Nanobody substitutions against a DUF3783 domain-containing protein

The target was a DUF3783 domain-containing protein from Candidatus Epulonipiscium sp.

Target sequence: MTFQKVDPMNNRPSEDPKVLLIYGYTNGELDSLISFLNMHNHEYILVSSEQTGLTLEELITQKSVQQDPVPIPLQRTIVISGYSQQELHMFLQNLKTLNVHRPIMATVTPTSKKWAFGNLVKELMLEHAQMSKQHPSLKKNN

Starting nanobody, numbered sequentially rather than by an antibody scheme: QVQLQESGGGLVQAGGSLRLSCAASGSIDSLAMMGWYRQAPGKQREFVAISLGDFPVLAGSVKGRFTISRDNAKNTVYLQMNSLEPEDTAVYYCNVWQRGKNYWGQGTQVTVSA

Folding the sequences together gives this model.
């Protein structure tokens, strides 16, 4: 099971909050991303290193939960909650125009929402590494 | 089920070197994430280095001083630690992430004296 797949059969409205989880961007690069998100009216949550033990569900619903962090590298990551296929396509197209390092990305699904954020990042890094091996011209995002 | 056996920790003077080893038993995917994390007293466990297959990723604080390598035939990951500093003092934990599961070793103490 991969977290990068979009469910092509998902024509129903999403029940999850429409929000982006942002991790791994810092300083001026983060400022550029935030300006882009604000320009396009995207809601977002900045995930800190102290919050990587929270599940995607806990993060997107902004629950106040005490949980030990999952230690992970500083990996640029965007997790997408509550977007339709059309909204996702537009977001990805617009993001390509922004001069920031490419994130690894996933969507919130009934399965992924129960994963701790840090474990999801680990899985995305593995999947990205597999893609780079199959397509050597692809560059690591950070 | 994966079990991890760490070795190579100890006491060393600042500027010295140590090499940690972690042997994994059981079935390990060639692209499993294998690596090292550390926890100093009173601090959160933090990322040190991982090997994604043959591709290394290191924390900024250890870049240039530590090297990670992996021997898939032996299911073993190594952490070469050079130019050790007192702030490197911690319990070092081996971790394997594969198929949605974390496997942790028991940890090995590294103590760097001034």
């Amino acid at each position: 099971m991969t977290f990068q797949k979009v469910d092509p059969m998902n024509n129903r409205p999403s029940e999850d909050p429409k929000v982006l989880l942002i991790y791994g961007y810092t300083n001026g690069e983060l400022d550029s991303l935030i300006s882009f998100l604000n320009m396009h009216n995207h809601e977002y949550i900045l995930v800190s290193s102290e919050q990587t033990g929270l599940t995607l569900e806990e993060l997107i619903t902004q629950k106040s939960v005490q949980q030990d962090p999952v230690p992970i590298p500083l990996q640029r990551t965007i997790v997408i909650s509550g977007y339709s296929q059309q909204e996702l396509h537009m977001f990805l197209q617009n993001l390509k125009t922004l001069n920031v390092h490419r994130p690894i990305m996933a969507t919130v699904t009934p399965t992924s929402k129960k994963w701790a954020f840090g474990n999801l990042v680990k899985e995305l890094m593995l999947e990205h590494a597999q893609m780079s091996k199959q397509h050597p011209s692809l560059k690591k995002n950070n | 089920q994966v079990q991890l056996q760490e070795s190579g920790g100890g006491l060393v003077q600042a500027g010295g070197s140590l090499r940690l080893s972690c042997a994994a038993s059981g079935s390990i995917d060639s692209l499993a994430m294998m690596g090292w994390y550390r926890q100093a007293p009173g601090k959160q466990r933090e990322f040190v280095a991982i090997s994604l297959g043959d591709f290394p990723v290191l924390a900024g604080s250890v870049k240039g001083r530590f090297t990670i390598s992996r021997d898939n035939a032996k299911n073993t990951v190594y952490l070469q630690m050079n130019s050790l500093e007192p702030e490197d003092t911690a319990v070092y934990y081996c971790n394997v992430w594969q198929r949605g599961k974390n496997y942790w070793g028991q940890g090995t103490q590294v103590t760097v004296s001034a």

All structures and binding outcomes here were predicted by computation, and none was measured in an assay.

1. The first round combined M33→Y in CDR1 with W97→E in CDR3. M33 lay against the target's helical residues K122 and M125, while W97 covered target W115, N119, K122, E123 and L126 and hydrogen-bonded to E123. With both substitutions present, the binder's hold was predicted to loosen, and the starting design remained the current lead. The nanobody shifted to a different pose, with Y33 hydrogen-bonded to target Q75, and E97 hydrogen-bonded to target H128 and salt-bridged to K133. These polar contacts probably could not repay the loss of a broad aromatic surface, though either substitution may have contributed.

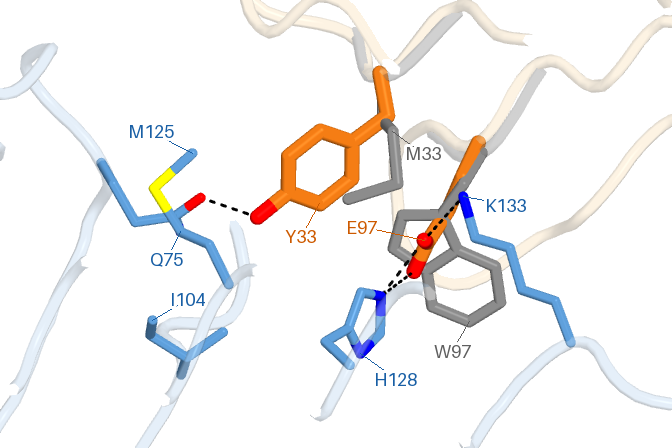
W97→E and M33→Y near target Q75, M125, H128 and K133, with the old binder overlaid on the new pose (old side chains gray, new ones orange, target residues blue). These views use one predicted model apiece and draw its polar contacts as dashes; only those that persist from model to model count as bonds in the text.

2. Next came L31→F with W97→R. In CDR1, L31 rested against target Q130, and W97 occupied its patch around target W115 and E123. The mutant's predicted binding was greatly diminished, and it could not be placed reliably on the target. Arginine would have traded the indole ring for a positive charge near target K122, a plausible cause that the pairing left unproven.

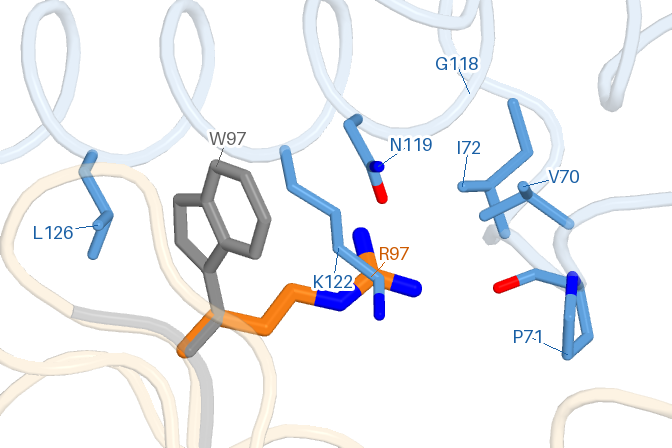
W97→R, overlaid on the earlier design's pose, with target P71, N119, K122 and L126.

3. I50→Y in CDR2 was paired with N102→D in CDR3. I50 only grazed target P73 and M125, whereas N102 hydrogen-bonded to target N119 and K122. The model indicated severely impaired binding, with no trustworthy arrangement of the complex. Aspartate might seem a good partner for a lysine, but its side chain cannot donate a hydrogen bond as asparagine's can. Tyrosine may also have been too large for its site.

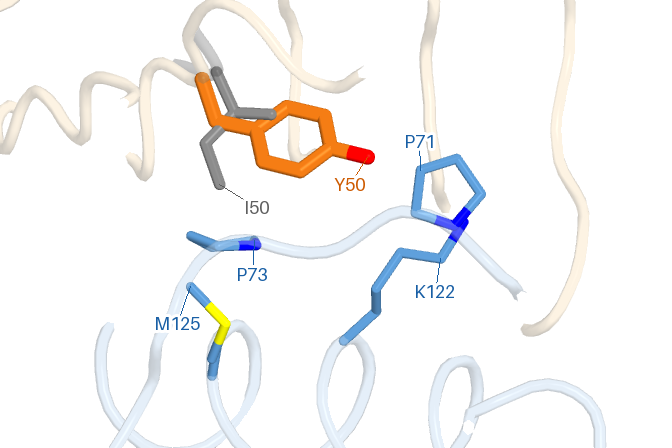
I50→Y with target P71, P73, K122 and M125.

4. L31→N and N102→Y replaced the leucine beside target Q130 and the asparagine bonded to target N119 and K122. This binder was predicted to be a far weaker hit than the current lead. No dependable pose emerged. One reading is that a long aromatic side chain could not reproduce the short amide's hydrogen bonds, although L31→N was never tested alone.

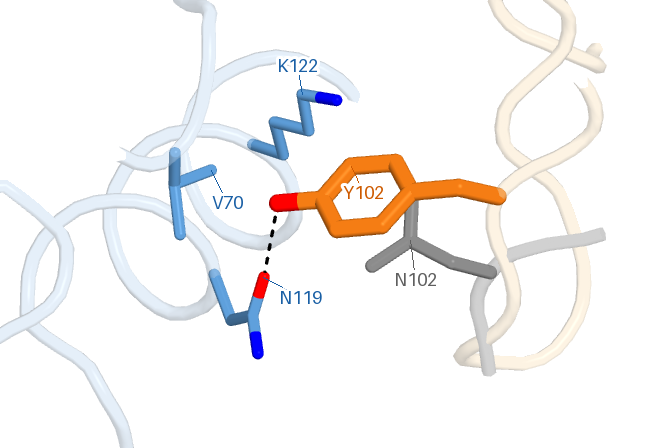
N102→Y with target V70, N119 and K122.

5. M33→F was tried by itself, at the methionine lying along target K122 and M125. The computed effect was much weaker binding, and the nanobody's position became uncertain. Since both side chains are hydrophobic, shape was the likely problem: methionine can bend to follow a helix surface, whereas a phenyl ring is wide and rigid.

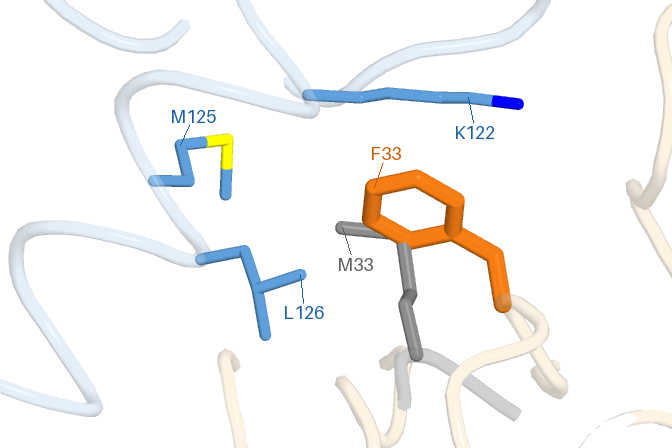
M33→F with target K122, M125 and L126.

6. L52→V in CDR2 came with N95→Y in CDR3. L52 contacted target L126 and A129, and N95 hydrogen-bonded to target K122. The variant's predicted affinity came out far behind that of the current lead, and there was no reliable complex to inspect. Valine may have fallen short of the helix, tyrosine may have crowded the lysine, or both.

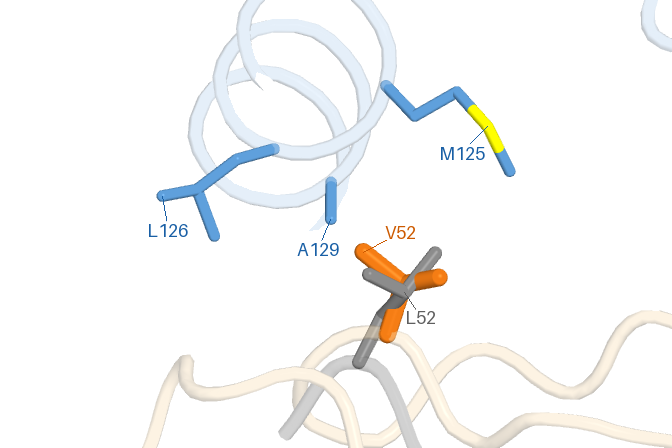
L52→V with target M125, L126 and A129.

7. L31→R put a long, charged side chain where leucine had leaned on target Q130. With arginine present, the binder's hold was expected to stay about the same, and the substitution was not kept. R31 merely brushed target L126 and Q130. That the contact could thin without evident cost suggested that this side chain contributed little.

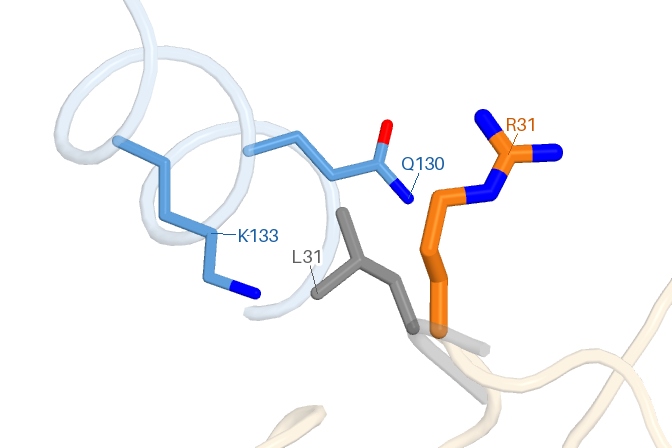
L31→R with target Q130 and K133.

8. F55→R changed a CDR2 residue that had no persistent contact with the target. The mutant showed enhanced binding in the prediction and became the current lead. R55 made no lasting contact either, so the contacts did not explain the gain. Replacing a possibly exposed hydrophobe, or altering long-range electrostatics, might have helped, but both ideas are conjecture.

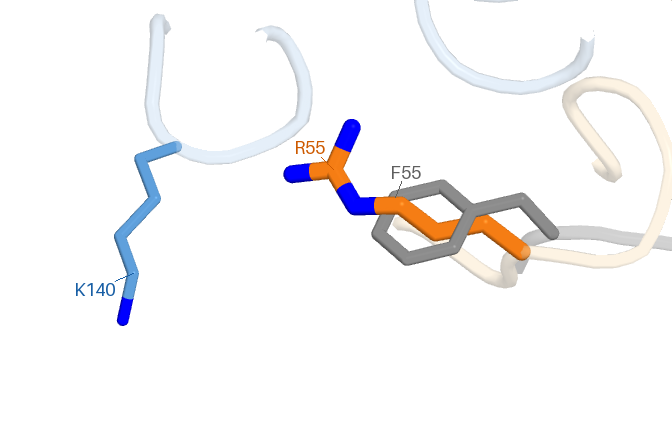
F55→R with target K140.

9. On the R55 background, L31→Y was combined with I50→R. L31 now touched target Q130 and K133, and I50 still skimmed target P73 and M125. The model returned heavily impaired binding and could not settle on a pose. Given the earlier tolerance at binder position 31, suspicion fell more on placing a charge beside two nonpolar target residues, though I50→R was not isolated.

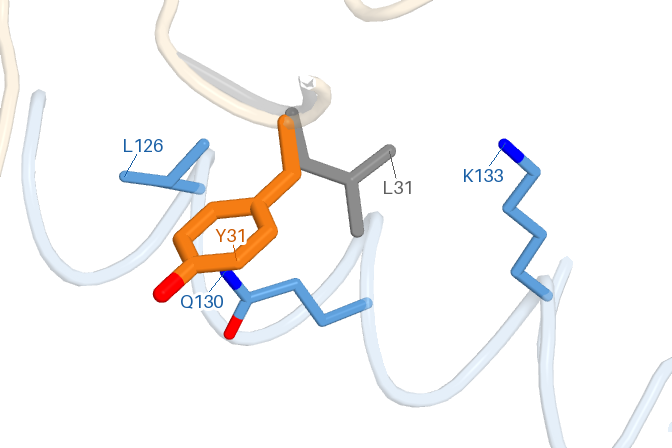
L31→Y, overlaid on the earlier design's pose, with target L126, Q130 and K133.

10. G53→P replaced a CDR2 glycine that made no consistent contact with the target. The proline-bearing binder was a stronger predicted hit and took over as the current lead. P53 sat against target L126 and A129, binder D54 reached target A129, and the backbone of binder L31 gained a hydrogen bond to target Q130, while binder L52 let go of target L126. Proline probably supplied a compact nonpolar surface for the helix, and it may also have stiffened the loop in a useful shape.

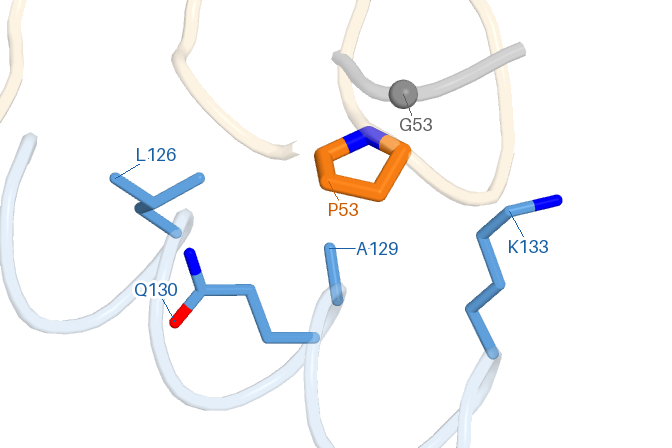
G53→P with target L126, A129, Q130 and K133.

11. L31→V shortened the residue that contacted target Q130 and K133 and bonded to Q130 through its backbone. The expected effect was binding neither stronger nor weaker, so leucine stayed. V31 still touched Q130 but lacked the hydrogen bond and the K133 contact, and binder L52 regained target L126. Either the lost interactions were minor or the small rearrangement offset them.

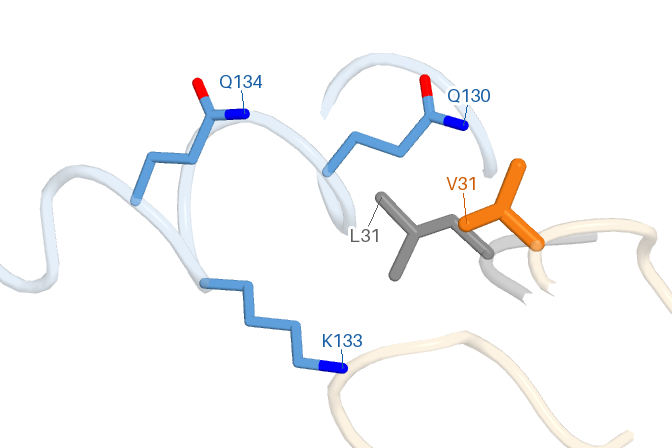
L31→V with target Q130, K133 and Q134.

12. M33→F was tested again, now alongside P53 and R55, where the methionine lay against target K122 and L126. Set against the current lead, the variant's modelled affinity came out far behind. This time the complex could be read: F33 kept K122 but lost L126. Binder Y37 gained a hydrogen bond to the backbone of target P71, and the bond from binder L31 to target Q130 disappeared. Because L31→V had shed that same bond harmlessly, a poor fit of the ring against the helix was the likelier cause.

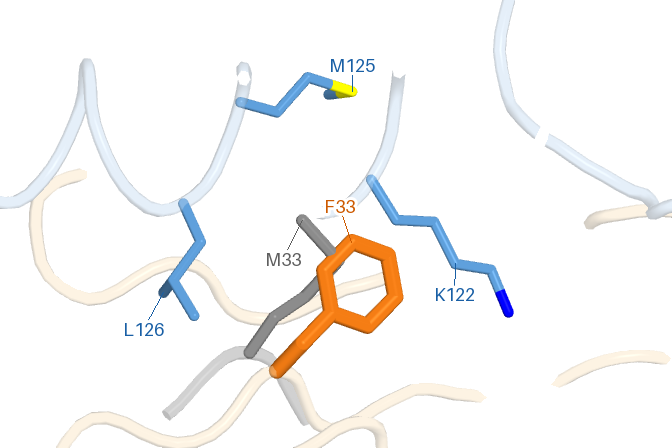
M33→F beside target K122, M125 and L126.

13. L31→W brought a bulky indole to the position touching target Q130 and K133. With tryptophan in place, the binder's grip was predicted to hold about steady, and the current lead was unchanged. Like valine, W31 kept only the Q130 contact, without the backbone hydrogen bond, and binder L52 again met target L126. Such indifference to size suggested a position on the rim, with room to spare.

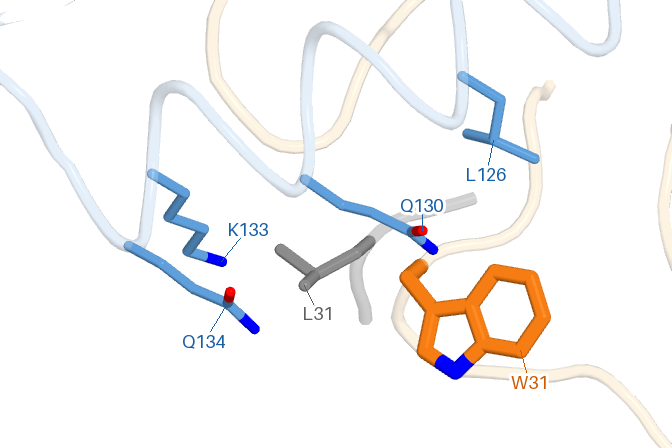
L31→W with target L126, Q130, K133 and Q134.

14. M33→I and N95→I altered two neighbours of target K122: the methionine that lay between it and target L126, and the asparagine that hydrogen-bonded to it. The double mutant's computed binding was sharply diminished, and no credible pose was found. An isoleucine side chain cannot hydrogen-bond at position 95, and its branching may have fitted poorly at position 33. The two effects could not be separated.

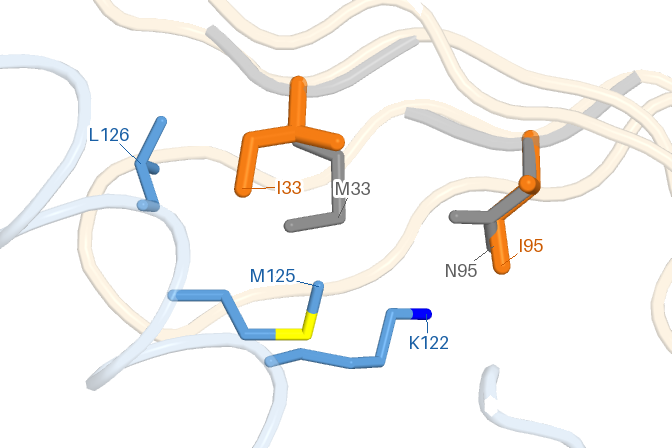
M33→I and N95→I, overlaid on the earlier design's pose, with target K122, M125 and L126.

15. M33→W was paired with P53→E. Both outgoing residues touched target L126, with M33 also on target K122 and P53 on target A129. The model pointed to badly impaired binding and left the complex ill-defined. Tryptophan probably fitted no better than phenylalanine had, while glutamate would have removed proline's constraint and brought a charge to a nonpolar patch.

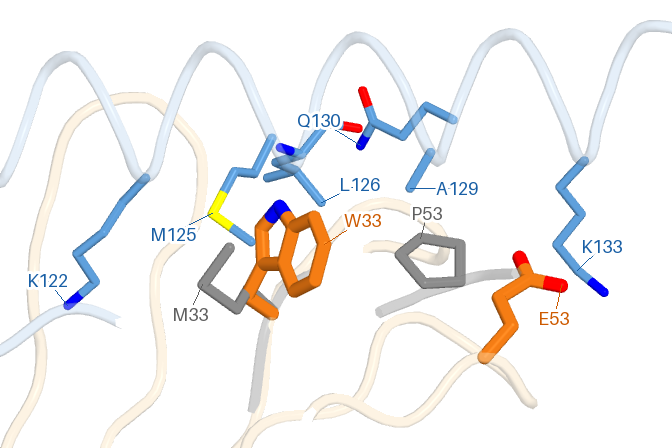
M33→W and P53→E, overlaid on the earlier design's pose, with target K122, M125, L126 and A129.

16. L31→F and L52→Y exchanged two leucines for aromatics. L31 contacted target Q130 and K133, and L52 lay against target M125 and A129. This binder was a weaker predicted hit than the current lead. F31 kept both neighbours but not the backbone hydrogen bond. Y52 spread across target M125, L126 and A129, while binder P53 lost L126 and A129 and binder D54 lost A129. The tyrosine seemed to have displaced its own loop neighbours, although a contribution from F31 could not be excluded.

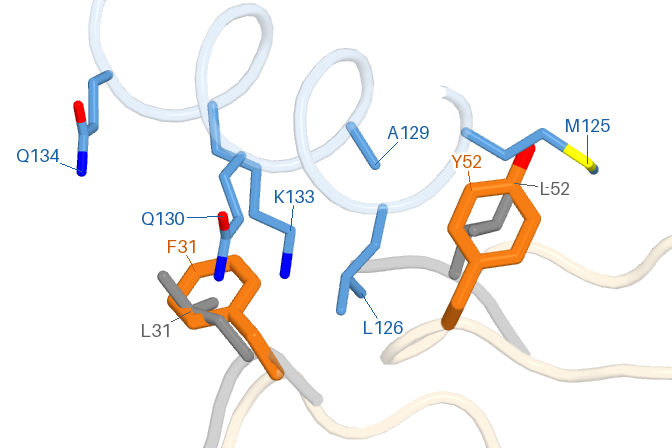
L31→F and L52→Y with target M125, L126, A129, Q130 and K133.

17. A32→S in CDR1 was combined with G100→H in CDR3. A32 made only glancing contact with target L126, as did G100 with target W115 and E123. The predicted effect was stronger binding, and both substitutions were kept. S32 remained marginal, but H100 settled against W115 and E123 and hydrogen-bonded to E123. An imidazole suits that pair, offering a flat ring to the tryptophan and a donor to the carboxylate. The contacts made histidine the likelier source of the gain, though neither substitution was tested alone.

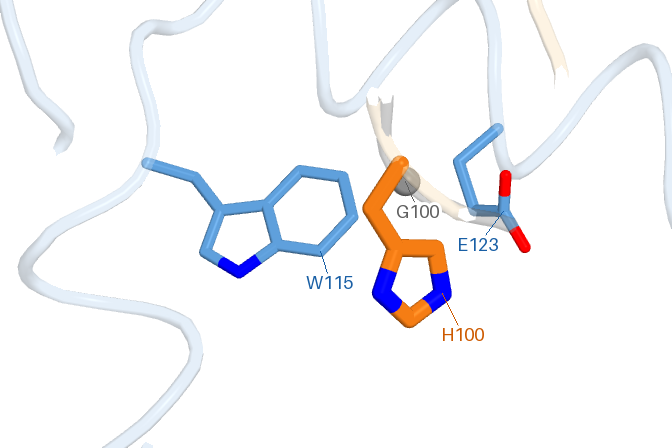
G100→H with target W115 and E123.

The best design overall carried A32→S, G53→P, F55→R and G100→H. It was predicted to bind far better than the starting nanobody, and its interface was modelled with confidence.

Final sequence: QVQLQESGGGLVQAGGSLRLSCAASGSIDSLSMMGWYRQAPGKQREFVAISLPDRPVLAGSVKGRFTISRDNAKNTVYLQMNSLEPEDTAVYYCNVWQRHKNYWGQGTQVTVSA

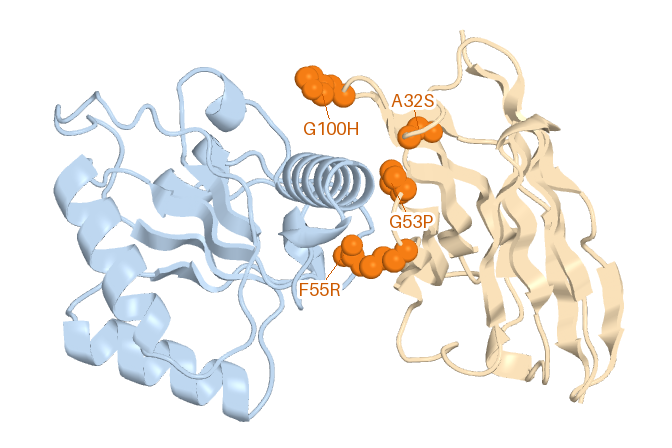
The whole final complex, with the target pale blue, the binder pale orange and the side chains that differ from the start as orange spheres.

The predictions favored a binder that followed the target's helix from N119 to K133, with aromatic and polar groups at one end and modestly sized hydrophobes along the middle. In CDR3, that meant rings able to donate hydrogen bonds, W97 and H100, against target W115 and E123. It also meant short amides, N95 and N102, bonded to target K122, with N102 reaching target N119 as well. The case for keeping W97, N95 and N102 rested on their contacts and on paired substitutions.

Along target K122, M125, L126 and A129, the favored binder residues were a flexible methionine at 33, a leucine at 52 and a compact proline at 53, with the methionine and proline supported by single substitutions. Binder Y37, Q44, R45, F47 and V57 met the target's proline-rich loop from P69 to P73, but were never varied. Binder position 31 accepted valine, arginine or tryptophan without gain, and arginine was preferred to phenylalanine at 55 for no evident structural reason.

The clearest thing to avoid was phenylalanine at binder position 33, and every other variant that replaced that methionine also lost predicted affinity. More tentatively, the predictions disfavored charged residues at binder positions 53 and 97, large ones at 50, an aromatic at 52, and any loss of the amides around target K122.